Target, a HAD family phosphatase from Spirochaetia (possibly one domain of it): MYDRLCTDLSSGHPAQEVLQQFTDRLDAFPLQRLDCPMNRCLLVTDRADSVEEAQRLGMGSMLADGRFGLDSLLPHLSWVDSPIPDPCSLFLFDMGNVVVKNITMLGKIAKRWNLDREEFFTDYLHYEFPLMDGTFSSAQYWAHVKEVFGTEVEGDPFYDAFEPVFNDEIVSLIAKLRAAGKRVVCASNTIDPHWRILDAMGALSLFDEVYASHLMRTTKPSRHFFMQILQSEGCPIEQAYFIDDHEPNIERARSFGLASLLYADKGGREASERLSSAFSFVL
Starting binder, a 65-residue minibinder: LSEFWQRFYDATPEAQVRIVKIVKRTVDDDSDDDDDDDDDDDRFELALQERLYGLRKDFLDSEGD

The two are predicted to dock like this:
Amino acid sequence: MYDRLCTDLSSGHPAQEVLQQFTDRLDAFPLQRLDCPMNRCLLVTDRADSVEEAQRLGMGSMLADGRFGLDSLLPHLSWVDSPIPDPCSLFLFDMGNVVVKNITMLGKIAKRWNLDREEFFTDYLHYEFPLMDGTFSSAQYWAHVKEVFGTEVEGDPFYDAFEPVFNDEIVSLIAKLRAAGKRVVCASNTIDPHWRILDAMGALSLFDEVYASHLMRTTKPSRHFFMQILQSEGCPIEQAYFIDDHEPNIERARSFGLASLLYADKGGREASERLSSAFSFVL
Amino acid sequence: LSEFWQRFYDATPEAQVRIVKIVKRTVDDDSDDDDDDDDDDDRFELALQERLYGLRKDFLDSEGD
Repeated sequence: MYDRLCTDLSSGHPAQEVLQQFTDRLDAFPLQRLDCPMNRCLLVTDRADSVEEAQRLGMGSMLADGRFGLDSLLPHLSWVDSPIPDPCSLFLFDMGNVVVKNITMLGKIAKRWNLDREEFFTDYLHYEFPLMDGTFSSAQYWAHVKEVFGTEVEGDPFYDAFEPVFNDEIVSLIAKLRAAGKRVVCASNTIDPHWRILDAMGALSLFDEVYASHLMRTTKPSRHFFMQILQSEGCPIEQAYFIDDHEPNIERARSFGLASLLYADKGGREASERLSSAFSFVL
Repeated sequence: LSEFWQRFYDATPEAQVRIVKIVKRTVDDDSDDDDDDDDDDDRFELALQERLYGLRKDFLDSEGD
């Protein structure tokens, strides 16, 4: 997602009317000053050579052709939340950094087991998604760590290092949505040892139903993850709303027509303020 | 790794190395000079995870998913 727009359009191009809604975050291309990182800027242009130049600069780009419009632009904007549909009967909440905070573990594991941080974090990167879709178990990962690093761990460090705490504003919102007759479900990328802790602390019981990637055998931001939940709930996509802290999850959900809120302070707007605004009907 | 996940990780080997380097540089630049290494580790983990999700999105978009 992007925090700023820039434009390089032929005089009188129709895309100018779409971009005029965002003039407070719109610059001319080429950029003369950097107010944000180049990779947080999205160029909208009718010129193929400008698309190529944006790529060399590390910028995002969109060709303003006959398919360009507000609907194709909005999914990429970090500061614009989807309006909640009317009617909206289903709310999908992410777990990590949404319902629960303090979800990191790798530093604690590296310290406890004397693993080199860069090597261990890099190695874990290759197994995060396989762990989250259930292809790889915790036990298989720690057997791999023994083989690669020579480190023989005890128990399950993924379990022992995970110490989540509730995020009260989201827990309160979920309760209010359910009291208003809305169905609220969890849509989580997670691993089995974390899921066991979340169950034991009562985090799963906050919801009408829970959906975990390792049990579903699919992960966010895959289309299949979202469509399985909607099918299981019998809910049309236009009556659902999704809350997550990861930009890639939000951007892909929006591309499928799933209205969503990015629960992060990116783009210079506080997540708590945007949440309170969007959910004022139950707050 | 399964053939499914191997297609993803094989498609991004150079990008994965760059992710670790970019995230490490970003965390080091934002670090205070105090001795709180635990906060640096957490920022690094979260930044790495966000970038990995970005790679997953880009791969899925390129596959027409």

The site on the target is mostly helical. Leu106, Arg117, Phe121, Thr122, Leu125, His126, Phe129 and Pro130 form much of it, with loop residues such as Thr104, His246, Pro221 and Ser222 around them. Greasy and aromatic side chains lie beside charged ones: Arg117, Arg223 and Arg252 are positive, Glu118, Glu128 and Glu251 negative. The binder meets this surface with two helices joined by an aspartate-rich stretch, and its tail ends near target Arg223 and Arg252. Both the structures and the binding outcomes described here are computed from models of the target and binder together; none is measured.

Each variant below is compared with the parent, the best design so far.

### Variant 1: V23A + L52S + R56Y

What happens when binder Val23 on helix 1 becomes alanine while, on helix 2, Leu52 becomes serine and Arg56 becomes tyrosine? Predicted affinity rises, and this variant becomes the parent. Position 23 has no steady target contact before or after. Leu52 packs against target Leu125, Glu128 and Phe129; Ser52 instead hydrogen-bonds to Glu128. Tyr56 keeps Arg56's packing on Phe129 and Pro221, where an aromatic ring plausibly suits the nonpolar surface. Elsewhere, binder Ile19 gains packing on Leu125, while Gln16 loses its hydrogen bond to His126. The three replacements arrive together, so none can be credited alone.

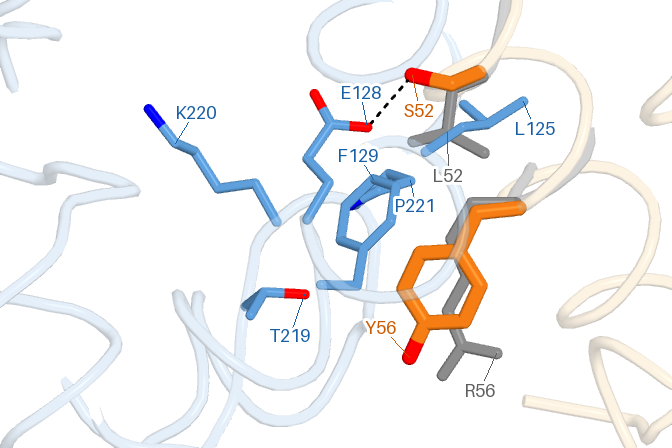
Close-up of R56Y and L52S, with the old side chains gray, the new ones orange, and target residues Leu125, Glu128, Phe129, Thr219, Lys220 and Pro221 blue. Only one of the repeated predictions is pictured each time, with dashes for its possible hydrogen bonds; a bond that most other predictions lack is treated as absent in the text.

### Variant 2: Y53S

Can the tyrosine at binder position 53, on helix 2, shrink to a serine? The replacement is expected to hurt badly, and the parent stays. In the parent, Tyr53 packs on target Phe129, Met132, His246, Pro248 and Asn249 and hydrogen-bonds to Asn189. With serine, the model finds no placement it can trust. Serine is probably too small to replace the ring's broad contact.

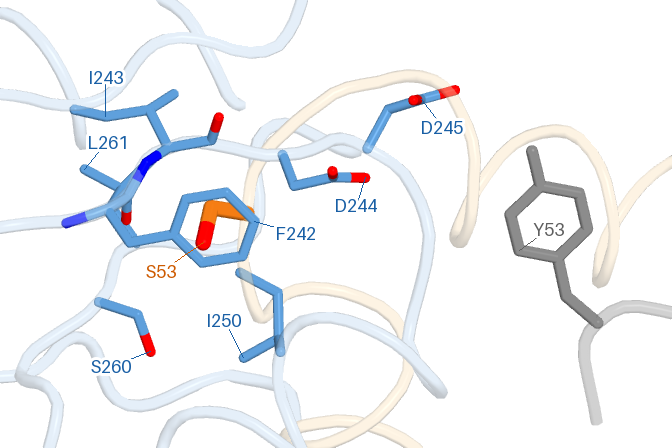
Close-up of Y53S, with the variant laid onto the earlier design's pose and target residues Phe242, Ile243, Asp244, Asp245, Ile250, Ser260 and Leu261 drawn.

### Variant 3: D41Q + Y56H + D65N

What if two binder aspartates, Asp41 at the start of helix 2 and Asp65 in the tail, give up their charge as glutamine and asparagine, while Tyr56 becomes histidine? Predicted affinity falls steeply, so the parent is kept. The parent's Asp41 forms a salt bridge with target Arg117, and its Asp65 forms one with Arg252 and hydrogen-bonds to Ser222 and the backbone of Arg223. Tyr56 packs on Phe129 and Pro221. The variant's pose is too uncertain to read new contacts from. Losing negative charge opposite two arginines may contribute, but the replacements are not separated.

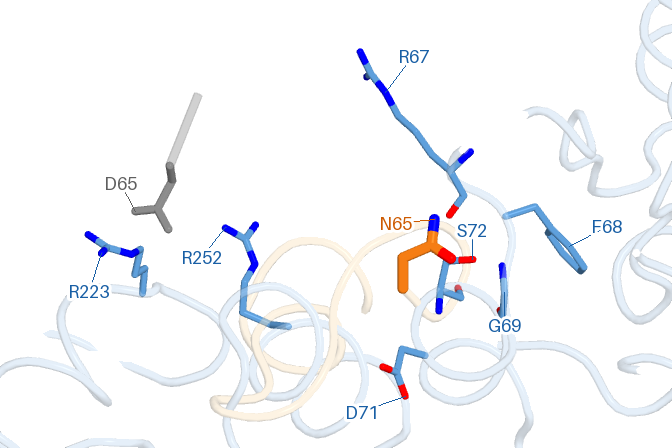
Close-up of D65N, with the variant laid onto the earlier design's pose and target residues Arg67, Phe68, Gly69, Asp71, Ser72, Arg223 and Arg252 drawn.

### Variant 4: K24R + D41Q + D65E

Does it go differently if D41Q comes with two replacements that keep their charge, K24R on helix 1 and D65E in the tail? No: predicted affinity again decreases greatly, and the parent does not change. Lys24 only grazes target Glu118 in the parent, whereas Asp41 packs on Gly107 and Arg117 and pairs with the arginine's charge. No dependable pose emerges for the variant. The lost charge at position 41 is a reasonable suspect, though D65E also alters a well-connected residue and the trio cannot be untangled.

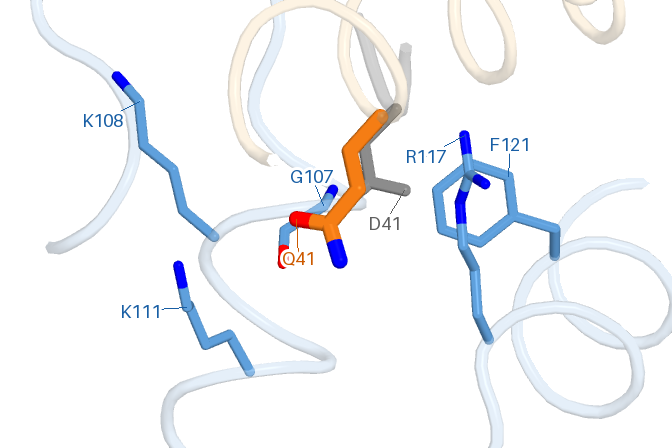
Close-up of D41Q, with target residues Gly107, Lys108, Lys111, Arg117 and Phe121 drawn.

### Variant 5: F44Y + L48F + L60Y

Would more aromatic character along binder helix 2 help, with Phe44 turned to tyrosine, Leu48 to phenylalanine and Leu60 to tyrosine? The combination is expected to hurt severely; the parent remains. In the parent, Phe44 packs on target Phe121, Leu48 on Phe121 and Leu125, and Leu60 on Pro221 and Ser222. The model cannot place the variant reliably. Bulkier side chains may fit poorly here, but nothing yet says which replacement does the damage.

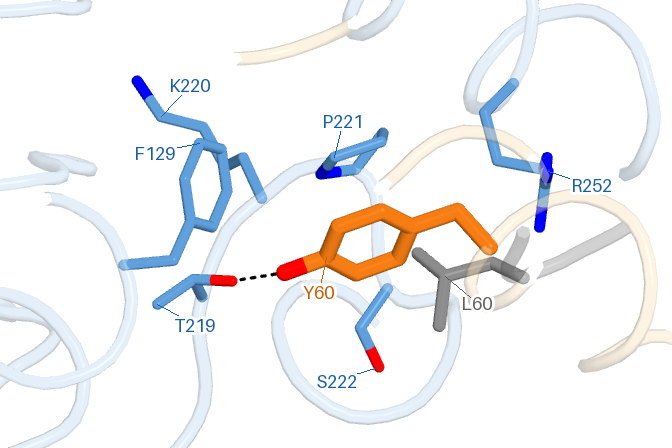
Close-up of L60Y, with target residues Phe129, Thr219, Lys220, Pro221, Ser222 and Arg252 drawn.

### Variant 6: E50G + G54L + D65E

What if Glu50 on helix 2 loses its side chain to glycine, nearby Gly54 gains one as leucine, and Asp65 in the tail lengthens to glutamate? Predicted affinity drops by a large margin, leaving the parent in place. Glu50 hydrogen-bonds to target His246 and the backbone of Glu247, despite sitting near Glu247's like charge. Gly50 offers only a backbone hydrogen bond to Glu128. Neither Leu54 nor Glu65 makes a steady contact, so Asp65's links to Ser222, Arg223 and Arg252 disappear. The lost polar contacts fit the decline, without showing which replacement matters most.

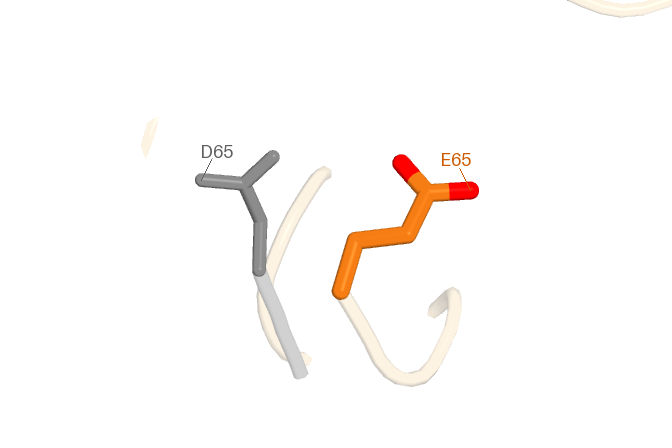
Close-up of D65E, with the old binder laid onto the new pose and no target residue close enough to be drawn.

### Variant 7: K24N + L46I + Y53F

Is a gentler change at position 53 tolerated, Y53F, when Lys24 on helix 1 becomes asparagine and Leu46 on helix 2 becomes isoleucine? The set is expected to hurt a great deal, and the parent holds. Phenylalanine keeps Tyr53's ring but lacks the hydroxyl, so it cannot reproduce the side-chain hydrogen bond to target Asn189. That loss may matter. Leu46 packs on Thr104 in the parent and Lys24 has only a slight contact with Glu118. With no trustworthy pose and three replacements at once, the cause stays open.

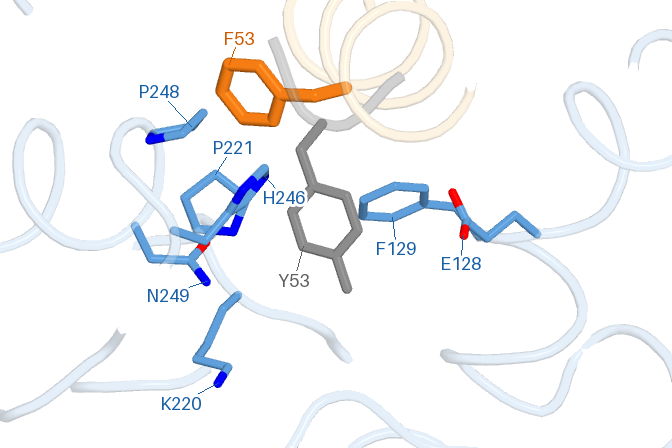
Close-up of Y53F, with target residues Glu128, Phe129, Lys220, Pro221, His246, Pro248 and Asn249 drawn.

### Variant 8: V20M + D42H + S52H

How does the binder fare with a longer side chain at Val20 on helix 1, as methionine, and histidines in place of Asp42 and Ser52 on helix 2? Predicted affinity falls far below the parent's, so the parent carries on. There, Val20 packs on target Thr122, Asp42 packs on and hydrogen-bonds to Thr104, and Ser52 hydrogen-bonds to Glu128. The variant has no firmly predicted pose. All three new side chains are larger than the old, so crowding is possible, but the contacts cannot settle it.

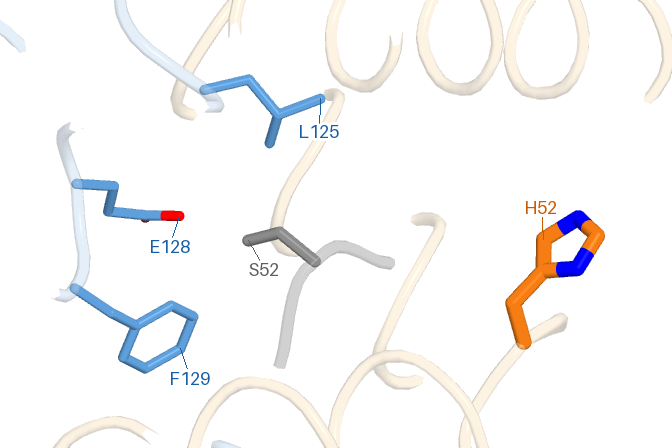
Close-up of S52H, with the variant laid onto the earlier design's pose and target residues Leu125, Glu128 and Phe129 drawn.

### Variant 9: F44Y

What does F44Y do on its own, adding just a hydroxyl to the phenylalanine on binder helix 2? It is expected to hurt strongly, and the parent is unchanged. Phe44 packs on target Phe121, and the model loses confidence in the pose once tyrosine is there. Extra polarity at a greasy contact is a likely reason. This replacement alone is damaging enough to account for the failure of F44Y + L48F + L60Y, which leaves the other two in that set unjudged.

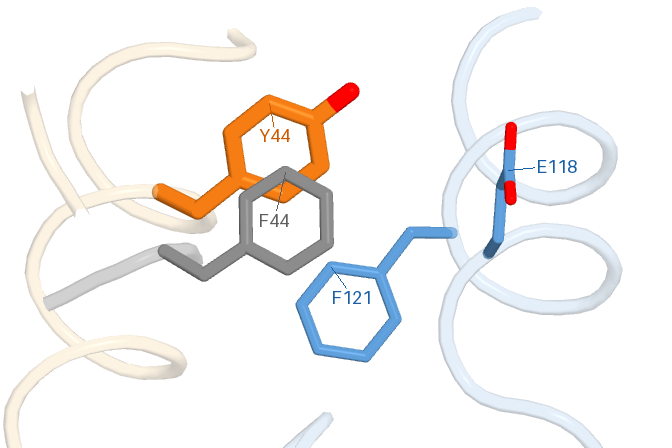
Close-up of F44Y, with target residues Glu118 and Phe121 drawn.

### Variant 10: L48Q

One turn further along helix 2, can Leu48 become the polar glutamine? Predicted affinity decreases sharply; the parent stands. Leu48 packs on target Phe121 and Leu125, both nonpolar, and glutamine probably suits them less well. The variant's pose is not predicted with confidence, so any contacts of Gln48 remain unknown.

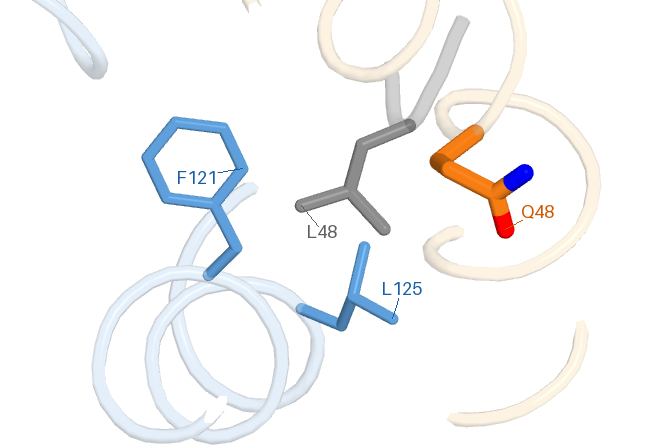
Close-up of L48Q, with target residues Phe121 and Leu125 drawn.

### Variant 11: Y9D

On helix 1, what if Tyr9 gives way to a short, charged aspartate? The replacement is expected to hurt heavily, and the parent is retained. Tyr9 packs on target His126 and Pro130, and its side chain hydrogen-bonds to the backbone of Leu125 and His126. Aspartate has no ring to cover that surface, which may be why no credible pose survives.

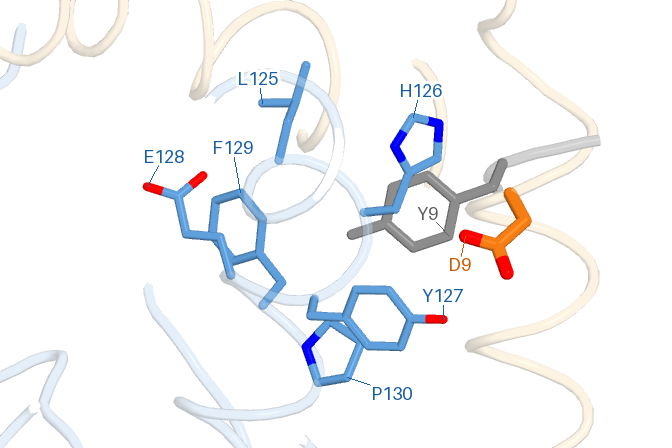
Close-up of Y9D, with the variant laid onto the earlier design's pose and target residues Leu125, His126, Tyr127, Glu128, Phe129 and Pro130 drawn.

### Variant 12: Q16I

Also on helix 1, does Gln16 do better as the greasy isoleucine? Predicted affinity increases, and this variant becomes the new parent. Gln16 merely skims target Leu125 and His126, while Ile16 packs on both. A nonpolar side chain likely suits Leu125 better. The gain comes despite losses elsewhere: binder Leu1 no longer packs on Tyr127 and Pro130, and Tyr9 keeps its hydrogen bond to the backbone of His126 but not of Leu125.

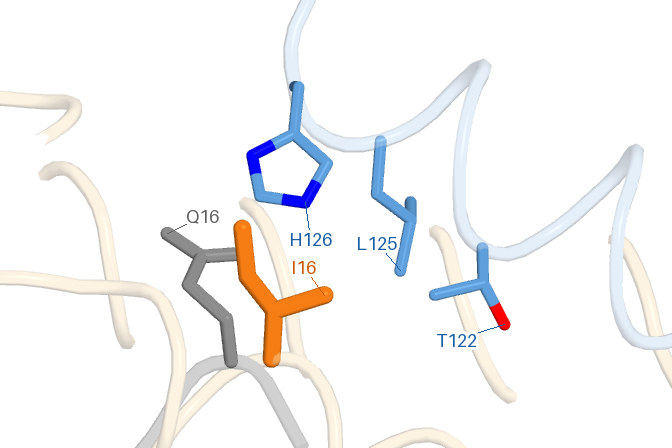
Close-up of Q16I, with target residues Thr122, Leu125 and His126 drawn.

### Variant 13: F44E

With target Arg117 close by, could a negative charge at binder position 44 pay off? F44E is expected to hurt, plainly, and the parent stays. Glu44 does form a salt bridge with Arg117 and still packs on Phe121. The new charge pairing apparently does not make up for losing the aromatic ring. The contacts do not explain why glutamate is predicted to do less harm than tyrosine did, and the two were tried in different parents.

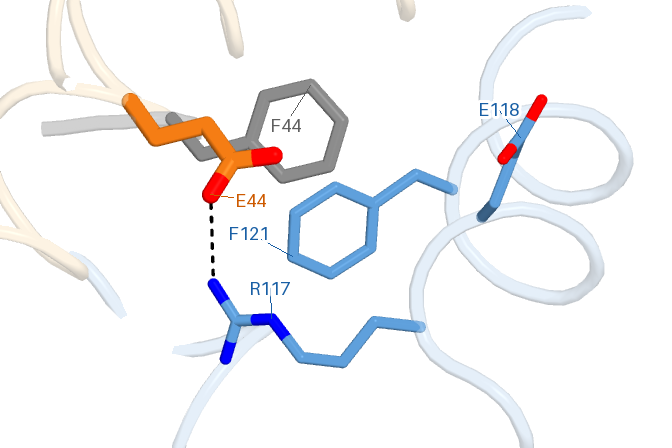
Close-up of F44E, with target residues Arg117, Glu118 and Phe121 drawn.

### Variant 14: L46Q

Does Leu46, on helix 2, need to be greasy, or will glutamine serve? Predicted affinity stays about the same, so the parent is not replaced. Leu46 packs on target Thr104; Gln46 gives that up for a faint contact with Asn97. Thr104 is itself partly polar, so a leucine there may gain little.

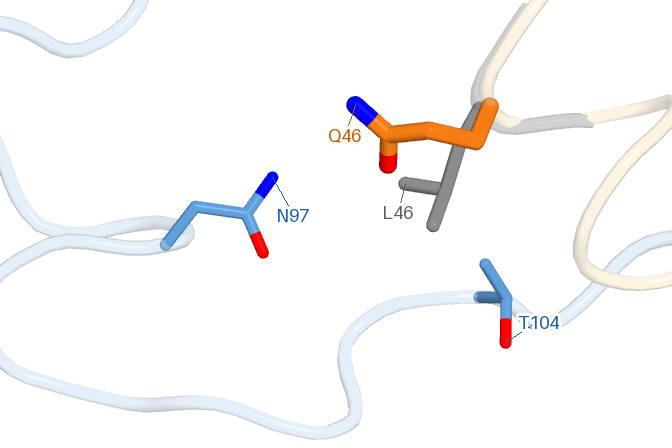
Close-up of L46Q, with target residues Asn97 and Thr104 drawn.

### Variant 15: L60V

Near the end of helix 2, can Leu60 be trimmed to valine? It is expected neither to help nor to hurt noticeably, and the parent is kept. Leu60's packing on target Pro221 and Ser222 gives way to a marginal contact with Arg252, while binder Tyr53 gains packing on Asn189. The smaller side chain reaches less of the surface, but that seems to cost little.

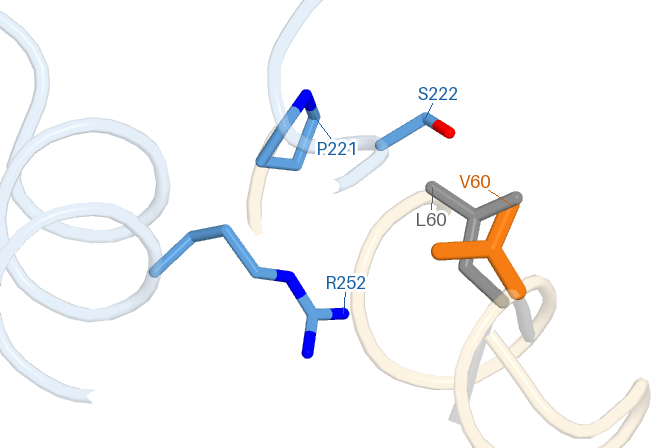
Close-up of L60V, with target residues Pro221, Ser222 and Arg252 drawn.

### The design that stands

The best design is the Q16I variant, which also carries V23A, L52S and R56Y. Its predicted affinity is far above that of the starting binder, and its interface is modelled with confidence.

Final binder: LSEFWQRFYDATPEAIVRIVKIAKRTVDDDSDDDDDDDDDDDRFELALQERSYGLYKDFLDSEGD

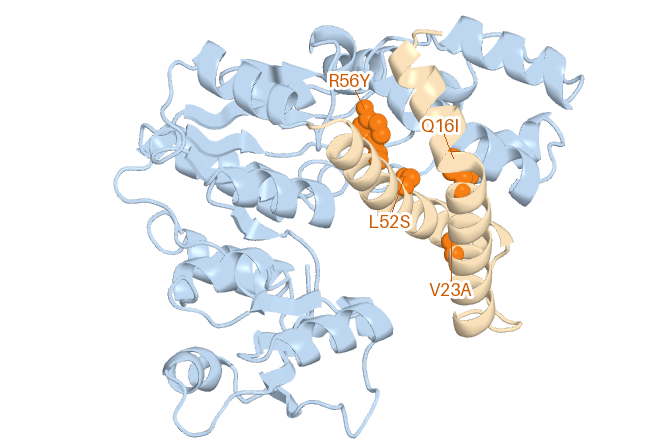
The whole final complex, with the target pale blue, the binder pale orange, and the side chains that differ from the start shown as orange spheres.

### What this target wants from a binder

The predictions favor a nonpolar face against target Phe121 and Leu125. Phenylalanine at binder position 44 and leucine at 48 serve it: F44Y, F44E and L48Q each lower predicted affinity alone. Isoleucine at 16 extends this face and is the one single replacement predicted to help.

They also favor tyrosines at 9 and 53, which combine ring contact with hydrogen bonds. Aspartate at 9 and serine at 53 are strongly disfavored. Phenylalanine at 53 appears only in a failed set, so the value of the hydroxyl is likely but unproven. Tyrosine at 56 and serine at 52 belong to a successful set, without individual proof.

Around the rim, keeping acids opposite the arginines looks prudent: Asp41 faces Arg117, and Asp65 lies by Arg223 and Arg252. Every set that changes either one fails, though always with other replacements present. Glu50, beside His246, carries the same caution. Positions 46 and 60 look more forgiving, since L46Q and L60V change little. What the predictions advise against is trimming the key tyrosines, putting polar groups against Phe121, and counting on a new salt bridge to repay lost aromatic packing.